# A minibinder against snake dihydrofolate reductase, swap by swap

Our target was dihydrofolate reductase from a snake (Serpentes): MVASLYSIVAVCNNMGIGKDGKLPWPPLRNEYKHFQKMTMTTKEEGKQNVVIMGRKTWFSIPEKHRPLKNRINIVLSKELKDVPEGAHYLANSLEEALDHLETPEMKRKVDKVWIVGGSSIYKEAMERPIHHQLFVTRIMHDFESDTFFPEIDLKKYRLLPNYTGIPVDIQEENGIQYKFEVYENII

Our starting design was a 68-residue minibinder: MNEIIEYFDDALSEGGDEEAVWMHIPYFLDHIDPELLAELRERFPDDELFQDFAKEFVRVKAEQDAAQ

Modelled complex:
């Protein structure tokens, strides 16, 4: 059994995460470096983290930069027949992906398992009875969005007062304020 | 200063943050016009990461314009 799940997302006011297949806000370099640091940092030397994403999220990555380097990229799709070029594994469901990660070969290679989108994958992961931490960047501005992060059920997830290595103060880039939050499920 | 120019200044100044530059191509395709591109080229004439970005940007932009 995968011991823990991790999700990472940036949301603006009203829980928006996307617009027309792109981020709703201008690029935020340090916010993106946070994504890189969290998804790439391992606890155990010699292992790599996994990033799990839906088909739309995979194809939103520019082709020249697929897969996300130094991370094992797993794509979820019932529609694709073969592993997309550059991806490391194709699964029909989150359950299949997690079962694959339990094989002896994967257990030797893999440290943390990160969910990186989209909306339906986040929702499915948040509903599982697995220890789960949600790394949520709150972009403290309104941006037009057509895609949204699922409601965080505060009966199941609590906001942690702090998290080692993550600033608690408001950040600012390019005139945009944001803050980092970490939620953890109560199981 | 233009926020896109500031973005490239930051991304390129720390030894090049290739993933950050490439990951935001979709935004840049909508927000970099020919004048801004020329300004960026003047600012980063010898930066290898920027030159690779600019080449891909022009290629993808041409495909977008042809598809209208």
């Amino acid at each position: 059994m995968v011991a823990s799940l991790y999700s990472i997302v940036a949301v603006c006011n009203n829980m928006g995460i996307g617009k027309d297949g792109k981020l709703p806000w201008p690029p935020l370099r340090n916010e993106y470096k946070h994504f890189q640091k969290m998804t790439m940092t391992t606890k155990e030397e010699g292992k790599q983290n996994v990033v799990i994403m839906g088909r739309k999220t995979w194809f939103s990555i520019p082709e020249k930069h697929r897969p996300l380097k130094n991370r094992i990229n797993i794509v979820l799709s019932k529609e694709l027949k073969d592993v997309p070029e550059g991806a490391h594994y194709l699964a029909n469901s989150l359950e299949e992906a997690l079962d694959h990660l339990e094989t002896p070969e994967m257990k030797r290679k893999v440290d943390k398992v990160w969910i990186v989108g989209g909306s339906s994958i986040y929702k499915e992961a948040m509903e599982r009875p697995i220890h789960h931490q949600l790394f949520v960047t709150r972009i403290m501005h309104d941006f037009e969005s057509d895609t949204f992060f699922p409601e965080i059920d505060l009966k199941k997830y609590r906001l942690l007062p702090n998290y080692t290595g993550i600033p608690v103060d408001i950040q600012e880039e390019n005139g945009i304020q944001y803050k980092f939050e970490v939620y953890e499920n109560i199981i | 200063m233009n926020e896109i120019i500031e973005y490239f200044d930051d991304a390129l100044s720390e030894g090049g943050d290739e993933e950050a530059v490439w990951m935001h191509i979709p935004y840049f395709l909508d927000h970099i016009d020919p004048e801004l591109l020329a300004e960026l080229r003047e600012r980063f004439p010898d930066d290898e990461l920027f030159q690779d970005f600019a080449k891909e940007f022009v290629r993808v932009k041409a495909e977008q314009d042809a598809a209208q």

Let's begin with the site. A target helix presented Arg29, Tyr32, Lys33 and Gln36, and a strand supplied Arg71. Loops added nonpolar surface at Pro26, Pro27 and Ile61, along with Lys22, Lys64 and His65. The binder met this site with its first two helices.

All the structures and outcomes here were computed, and none was measured. At each step, a script made one or more swaps in the working design, meaning the best one so far.

## 1. Glu19→Pro

The Glu19→Pro variant was predicted to bind less avidly than the starting design. In the binder's second helix, Glu19 had lain against the target's Tyr32, hydrogen-bonded to its Gln36 and formed a salt bridge with its Arg71. With proline, no reliable pose emerged. Proline cannot make those polar contacts and also constrains the backbone, and either could have mattered. We kept Glu19.

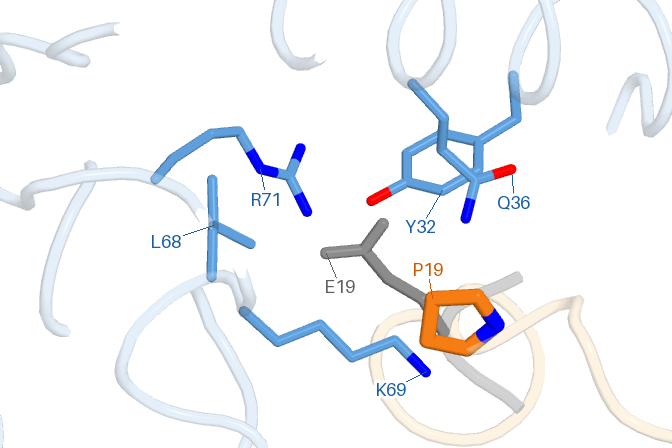
Glu19→Pro overlaid on the earlier design's pose, with the old side chain gray, the new one orange, and target residues including Tyr32, Gln36 and Arg71 blue. Here and below, any dashes link polar atoms that lie close in one sampled model; some don't hold up in repeat predictions, and the text doesn't count them.

## 2. Tyr7→Asp + Ala11→Glu

Our calculations indicated that Tyr7→Asp + Ala11→Glu disfavored complex formation. In the binder's first helix, Tyr7 had rested on the target's Pro27 and Arg29, while Ala11 only grazed that arginine. The variant could not be placed with confidence and was dropped. Losing the ring was a plausible cause, though the two swaps were not separated.

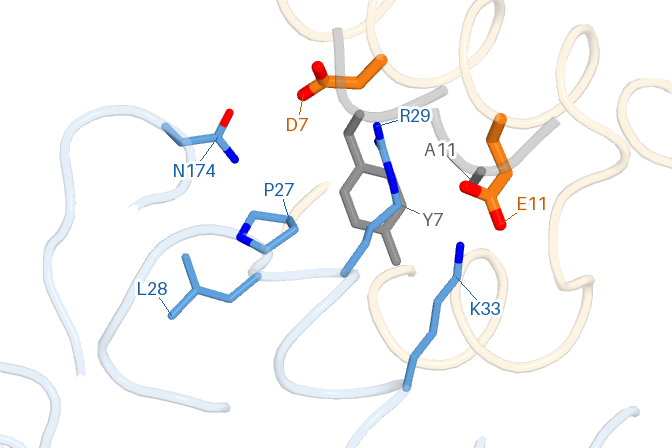
Tyr7→Asp + Ala11→Glu, with target residues including Pro27, Arg29 and Lys33.

## 3. Phe28→Val

Taken alone, Phe28→Val was expected to loosen binding relative to the working design. Phe28, in the binder's second helix, had leaned on the target's Pro27, and with valine the pose became uncertain. Aromatic rings stack well against proline, and valine was probably too short to substitute. Phe28 stayed.

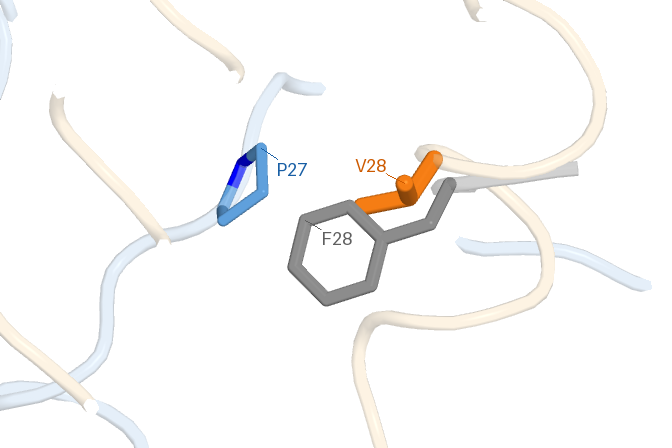
Phe28→Val beside the target's Pro27.

## 4. Met23→Ile

The binder with Met23→Ile roughly matched the working design in predicted binding. From the second helix, either side chain reached the target's Tyr32 and Ile61, suggesting that this patch accepted more than one hydrophobic shape. Binder Glu18 gained a salt bridge to target Lys69, while binder Glu19 lost its hydrogen bond to target Gln36 and binder His24 left target Tyr32. With no clear gain, we retained methionine.

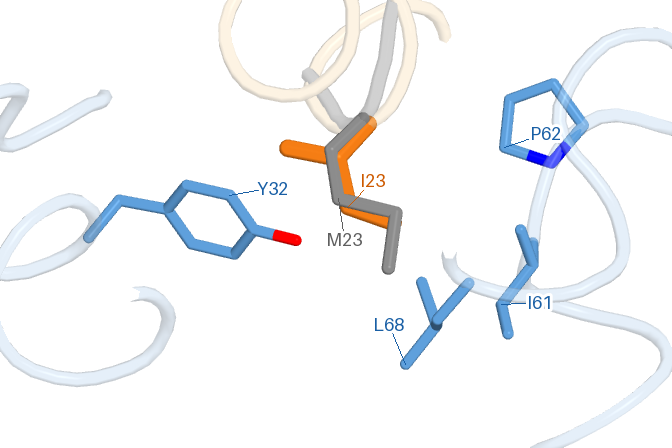
Met23→Ile among the target's Tyr32, Ile61, Pro62 and Leu68.

## 5. Gly16→Asp

What happened to predicted binding with Gly16→Asp? It went up sharply. Glycine, in the loop between the binder's first two helices, had made no lasting contact. Aspartate formed salt bridges with the target's Arg29 and Lys33 and nestled against that lysine. Placing a negative charge beside these positive ones probably explained the gain.

Elsewhere, the binder's Ala11 and Met23 picked up the target's Arg29 and Pro62, respectively, while the binder's Glu3 and His24 let go of the target's Asn174 and Tyr32. This became the working design.

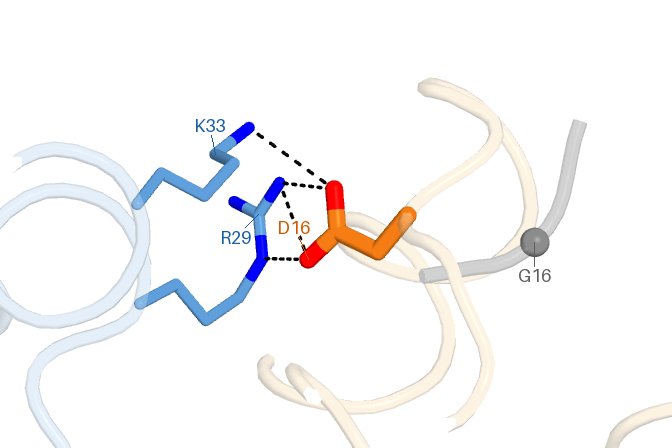
Gly16→Asp with the target's Arg29 and Lys33.

## 6. Tyr7→Phe

The computed effect of Tyr7→Phe was improved target engagement. Both rings lay on the target's Pro27 and Arg29, so the hydroxyl appeared dispensable, although those contacts did not explain the improvement. Farther away, binder Ile25 met target Pro62 and binder Glu56 met target Lys64, while binder Ala11 eased off target Arg29. We carried Phe7 forward with Asp16.

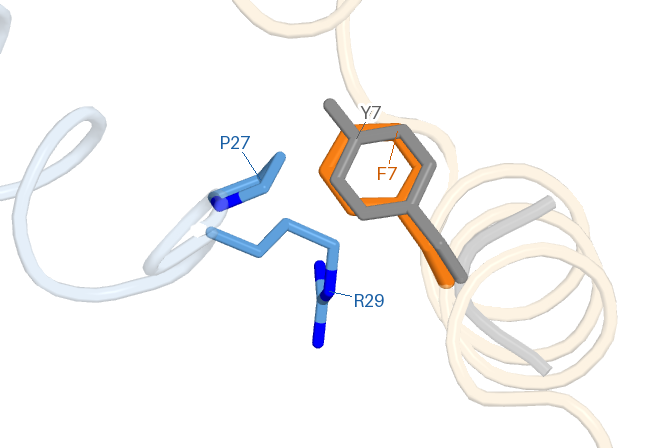
Tyr7→Phe beside the target's Pro27 and Arg29.

## 7. Ala20→Tyr + Pro26→Gln

The Ala20→Tyr + Pro26→Gln variant was predicted to bind far less avidly than the working design. In the binder's second helix, Ala20 had touched the target's Tyr32. Tyrosine also reached the target's Pro27, Leu28 and Arg29, hydrogen-bonding to the arginine's backbone. Binder position 26 stayed against target Lys22.

However, the binder's Phe7 lost its contact with target Arg29, and its Asp16 lost both the bridge to that arginine and its packing against target Lys33. Binder Asp17 paired with the arginine instead. The bulky tyrosine may have disrupted its neighbors, but neither swap was tested alone. We took neither forward.

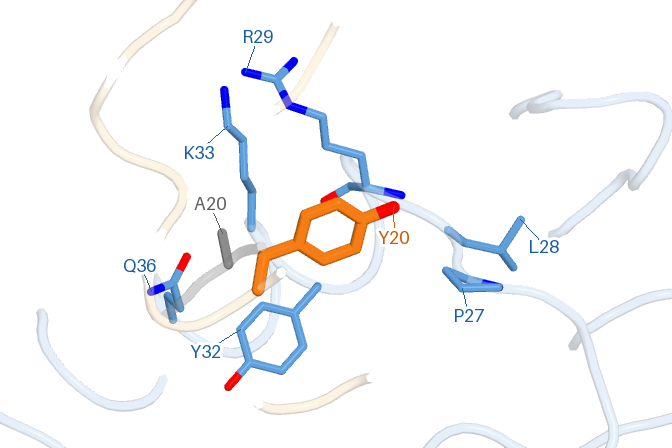
Ala20→Tyr, with target residues including Pro27, Leu28, Arg29 and Tyr32.

## 8. Ala11→Tyr

Our calculations indicated that Ala11→Tyr strongly disfavored complex formation. This alanine in the binder's first helix had only brushed the target's Arg29, and tyrosine gave no dependable pose. Perhaps a large ring crowded an arginine that several binder residues already engaged. We kept alanine.

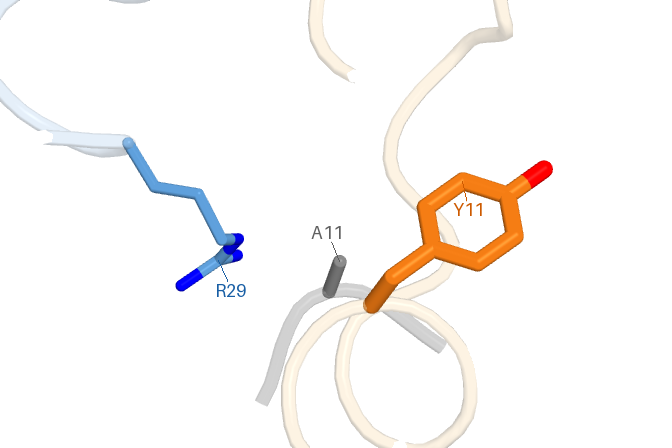
Ala11→Tyr near the target's Arg29.

## 9. Ile25→Trp

On its own, Ile25→Trp was expected to make binding less tight. Both side chains reached the target's Pro62 from the binder's second helix. The difference appeared in the binder's loop, where Asp16 gave up its salt bridges to the target's Arg29 and Lys33, and neighboring Asp17 took them over. The larger ring may have shifted how the binder sat. Ile25 remained.

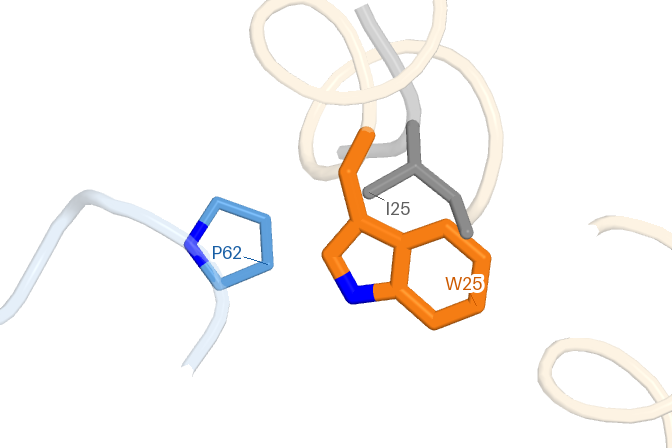
Ile25→Trp beside the target's Pro62.

## 10. Phe7→Gln + Glu14→Lys

The binder with Phe7→Gln + Glu14→Lys fell far short of the working design in modelled binding. In its first helix, Phe7 had covered the target's Pro27 and Arg29, and Glu14 had formed salt bridges with the target's Arg29 and Lys33. No convincing pose remained, and we dropped the pair. Removing the ring and setting a positive charge beside other positive charges could both have contributed.

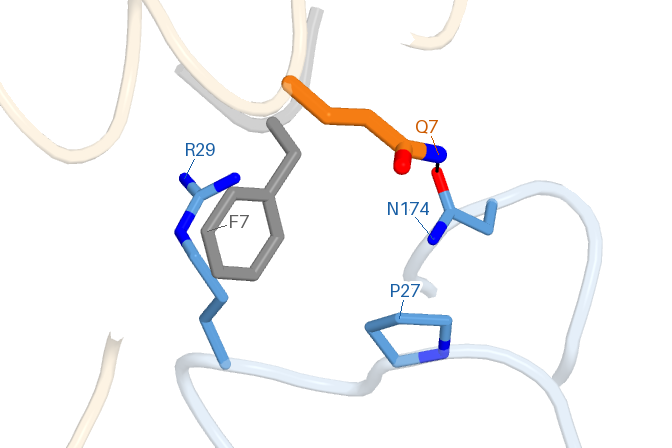
Phe7→Gln with the target's Pro27, Arg29 and Asn174.

## 11. Phe7→Gln + Glu18→Asn

With Phe7→Gln + Glu18→Asn, predicted binding went down steeply. The binder again lacked its ring over the target's Pro27 and Arg29, and a shorter, neutral residue replaced the second-helix glutamate that had touched the target's His65. The complex could not be modelled confidently, and neither swap was kept. Sharing Phe7→Gln with the previous step cast suspicion on that swap without isolating it.

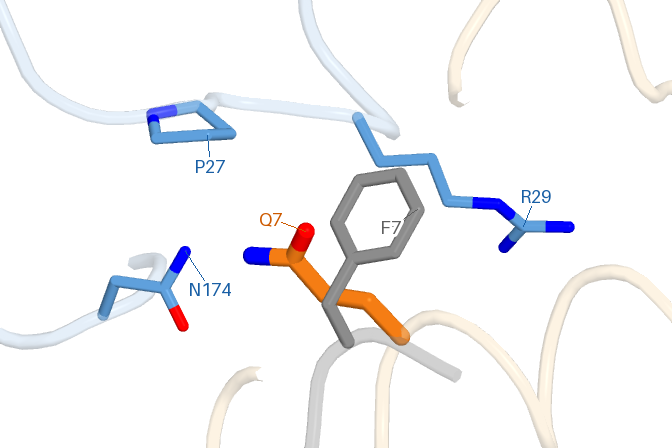
Phe7→Gln near target residues Pro27, Arg29 and Asn174.

## 12. Asp16→Gln

The effect of Asp16→Gln was a large reduction in computed target engagement. Aspartate had bridged from the binder's loop to the target's Arg29 and Lys33, whereas neutral glutamine found no stable partner. Binder Asp17 took up contact with both, but surrendered its hydrogen bond to target Gln36 and its salt bridge to target Lys69. Apparently one aspartate could not do both jobs, so Asp16 stayed.

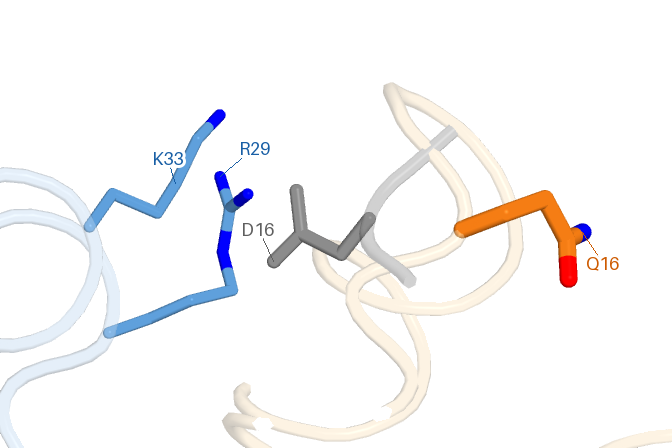
Asp16→Gln with the target's Arg29 and Lys33.

## 13. Phe7→Leu + Asp16→Glu

The Phe7→Leu + Asp16→Glu variant was predicted to bind much less avidly than the working design. Leucine preserved the hydrophobic character that had faced the target's Pro27, and glutamate preserved the charge that had faced its Arg29 and Lys33. Even so, the binder's placement became unreliable. Ring shape, acid length or both may have mattered, and we set the pair aside.

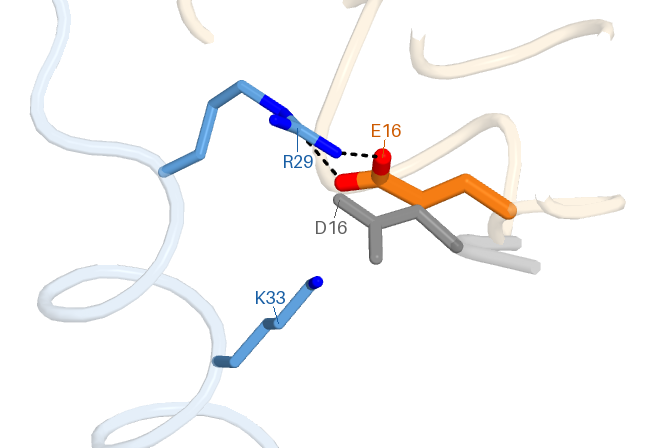
Asp16→Glu beside the target's Arg29 and Lys33.

## 14. Glu14→Gln + Ala20→Leu

Our calculations indicated that Glu14→Gln + Ala20→Leu heavily disfavored the complex. At binder position 14, salt bridges to the target's Arg29 and Lys33 gave way to a hydrogen bond with the arginine. Leucine kept alanine's contact with target Tyr32 and added target Arg29, while binder His24 returned to that tyrosine. The cost could have come from lost charge, added bulk or both. The working design stood.

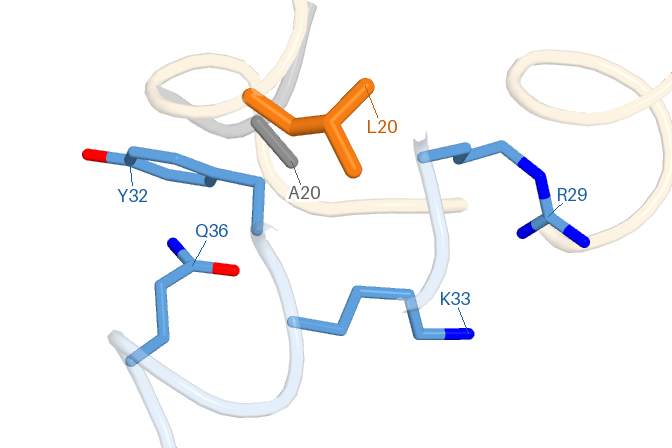
Ala20→Leu among the target's Arg29, Tyr32, Lys33 and Gln36.

## 15. Asp10→Glu + Trp22→Phe

Taken as a pair, Asp10→Glu + Trp22→Phe was expected to tighten binding. In the binder's first helix, Asp10 had simply touched the target's Arg29, and the longer glutamate added a salt bridge. In its second helix, phenylalanine lay against the target's Lys64 and His65 as tryptophan had, while binder Ile25 lost touch with target Pro62. The new bridge was a plausible explanation, but we could not assign credit to either swap. Both entered the working design.

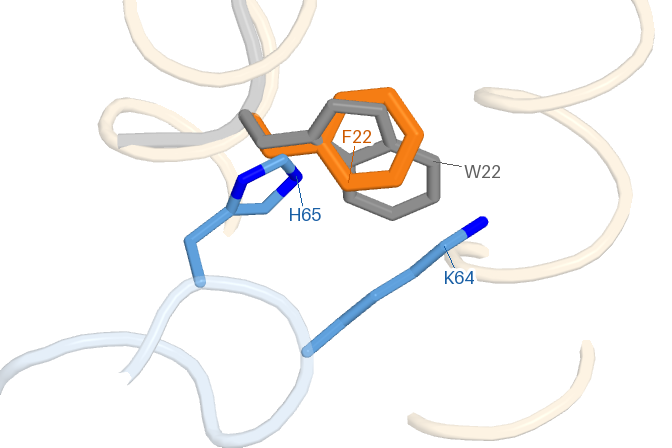
Trp22→Phe with the target's Lys64 and His65.

## 16. Phe7→Glu

The binder with Phe7→Glu was predicted to underperform the working design by a wide margin. With an acid replacing the ring that had rested on the target's Pro27 and Arg29, no trustworthy pose emerged. This position seemed to need nonpolar surface, even with a positive charge close by. We kept Phe7.

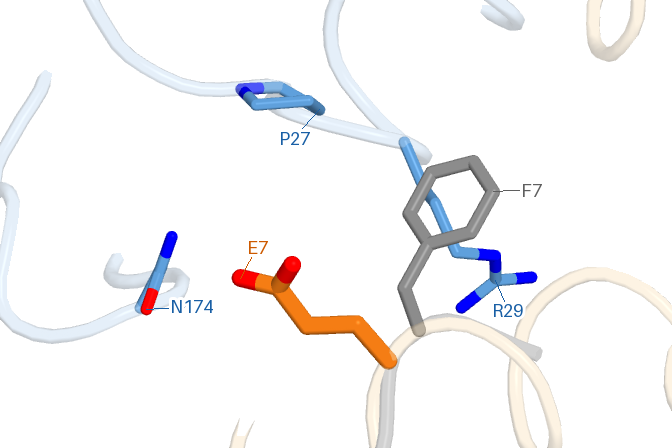
Phe7→Glu overlaid on the earlier design's pose, with the target's Pro27, Arg29 and Asn174.

## The design and its lessons

The best design overall carried Tyr7→Phe + Asp10→Glu + Gly16→Asp + Trp22→Phe: MNEIIEFFDEALSEGDDEEAVFMHIPYFLDHIDPELLAELRERFPDDELFQDFAKEFVRVKAEQDAAQ

It was predicted to bind far better than the start, and its interface was modelled with confidence.

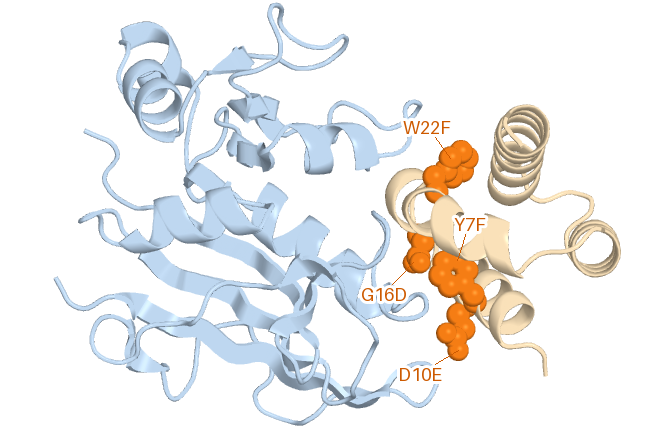
The whole final complex, with the target pale blue, the binder pale orange, and side chains that differ from the start as orange spheres.

So what did this target want? First, the predictions favored well-placed acids. The binder's Glu14 and Asp16 each paired with the target's Arg29 and Lys33, and binder Glu10 joined them at the arginine. The evidence was clearest for aspartate at position 16. The binder's Asp17 and Glu19 extended this network to the target's Gln36, Lys69 and Arg71.

Second, they favored aromatic rings against the target's Pro27, with phenylalanine at binder positions 7 and 28. Binder position 22 offered a ring to the target's Lys64 and His65, and position 23 accepted methionine or isoleucine against the target's Tyr32 and Ile61.

Finally, the predictions argued against an acid at binder position 7, a neutral residue at 16, proline at 19, valine at 28 and large rings at 11 or 25. Paired swaps suggested, less firmly, keeping position 14 acidic and position 20 small. The favored binder fitted acids and rings around the target's Pro27, Arg29 and Lys33 without crowding them.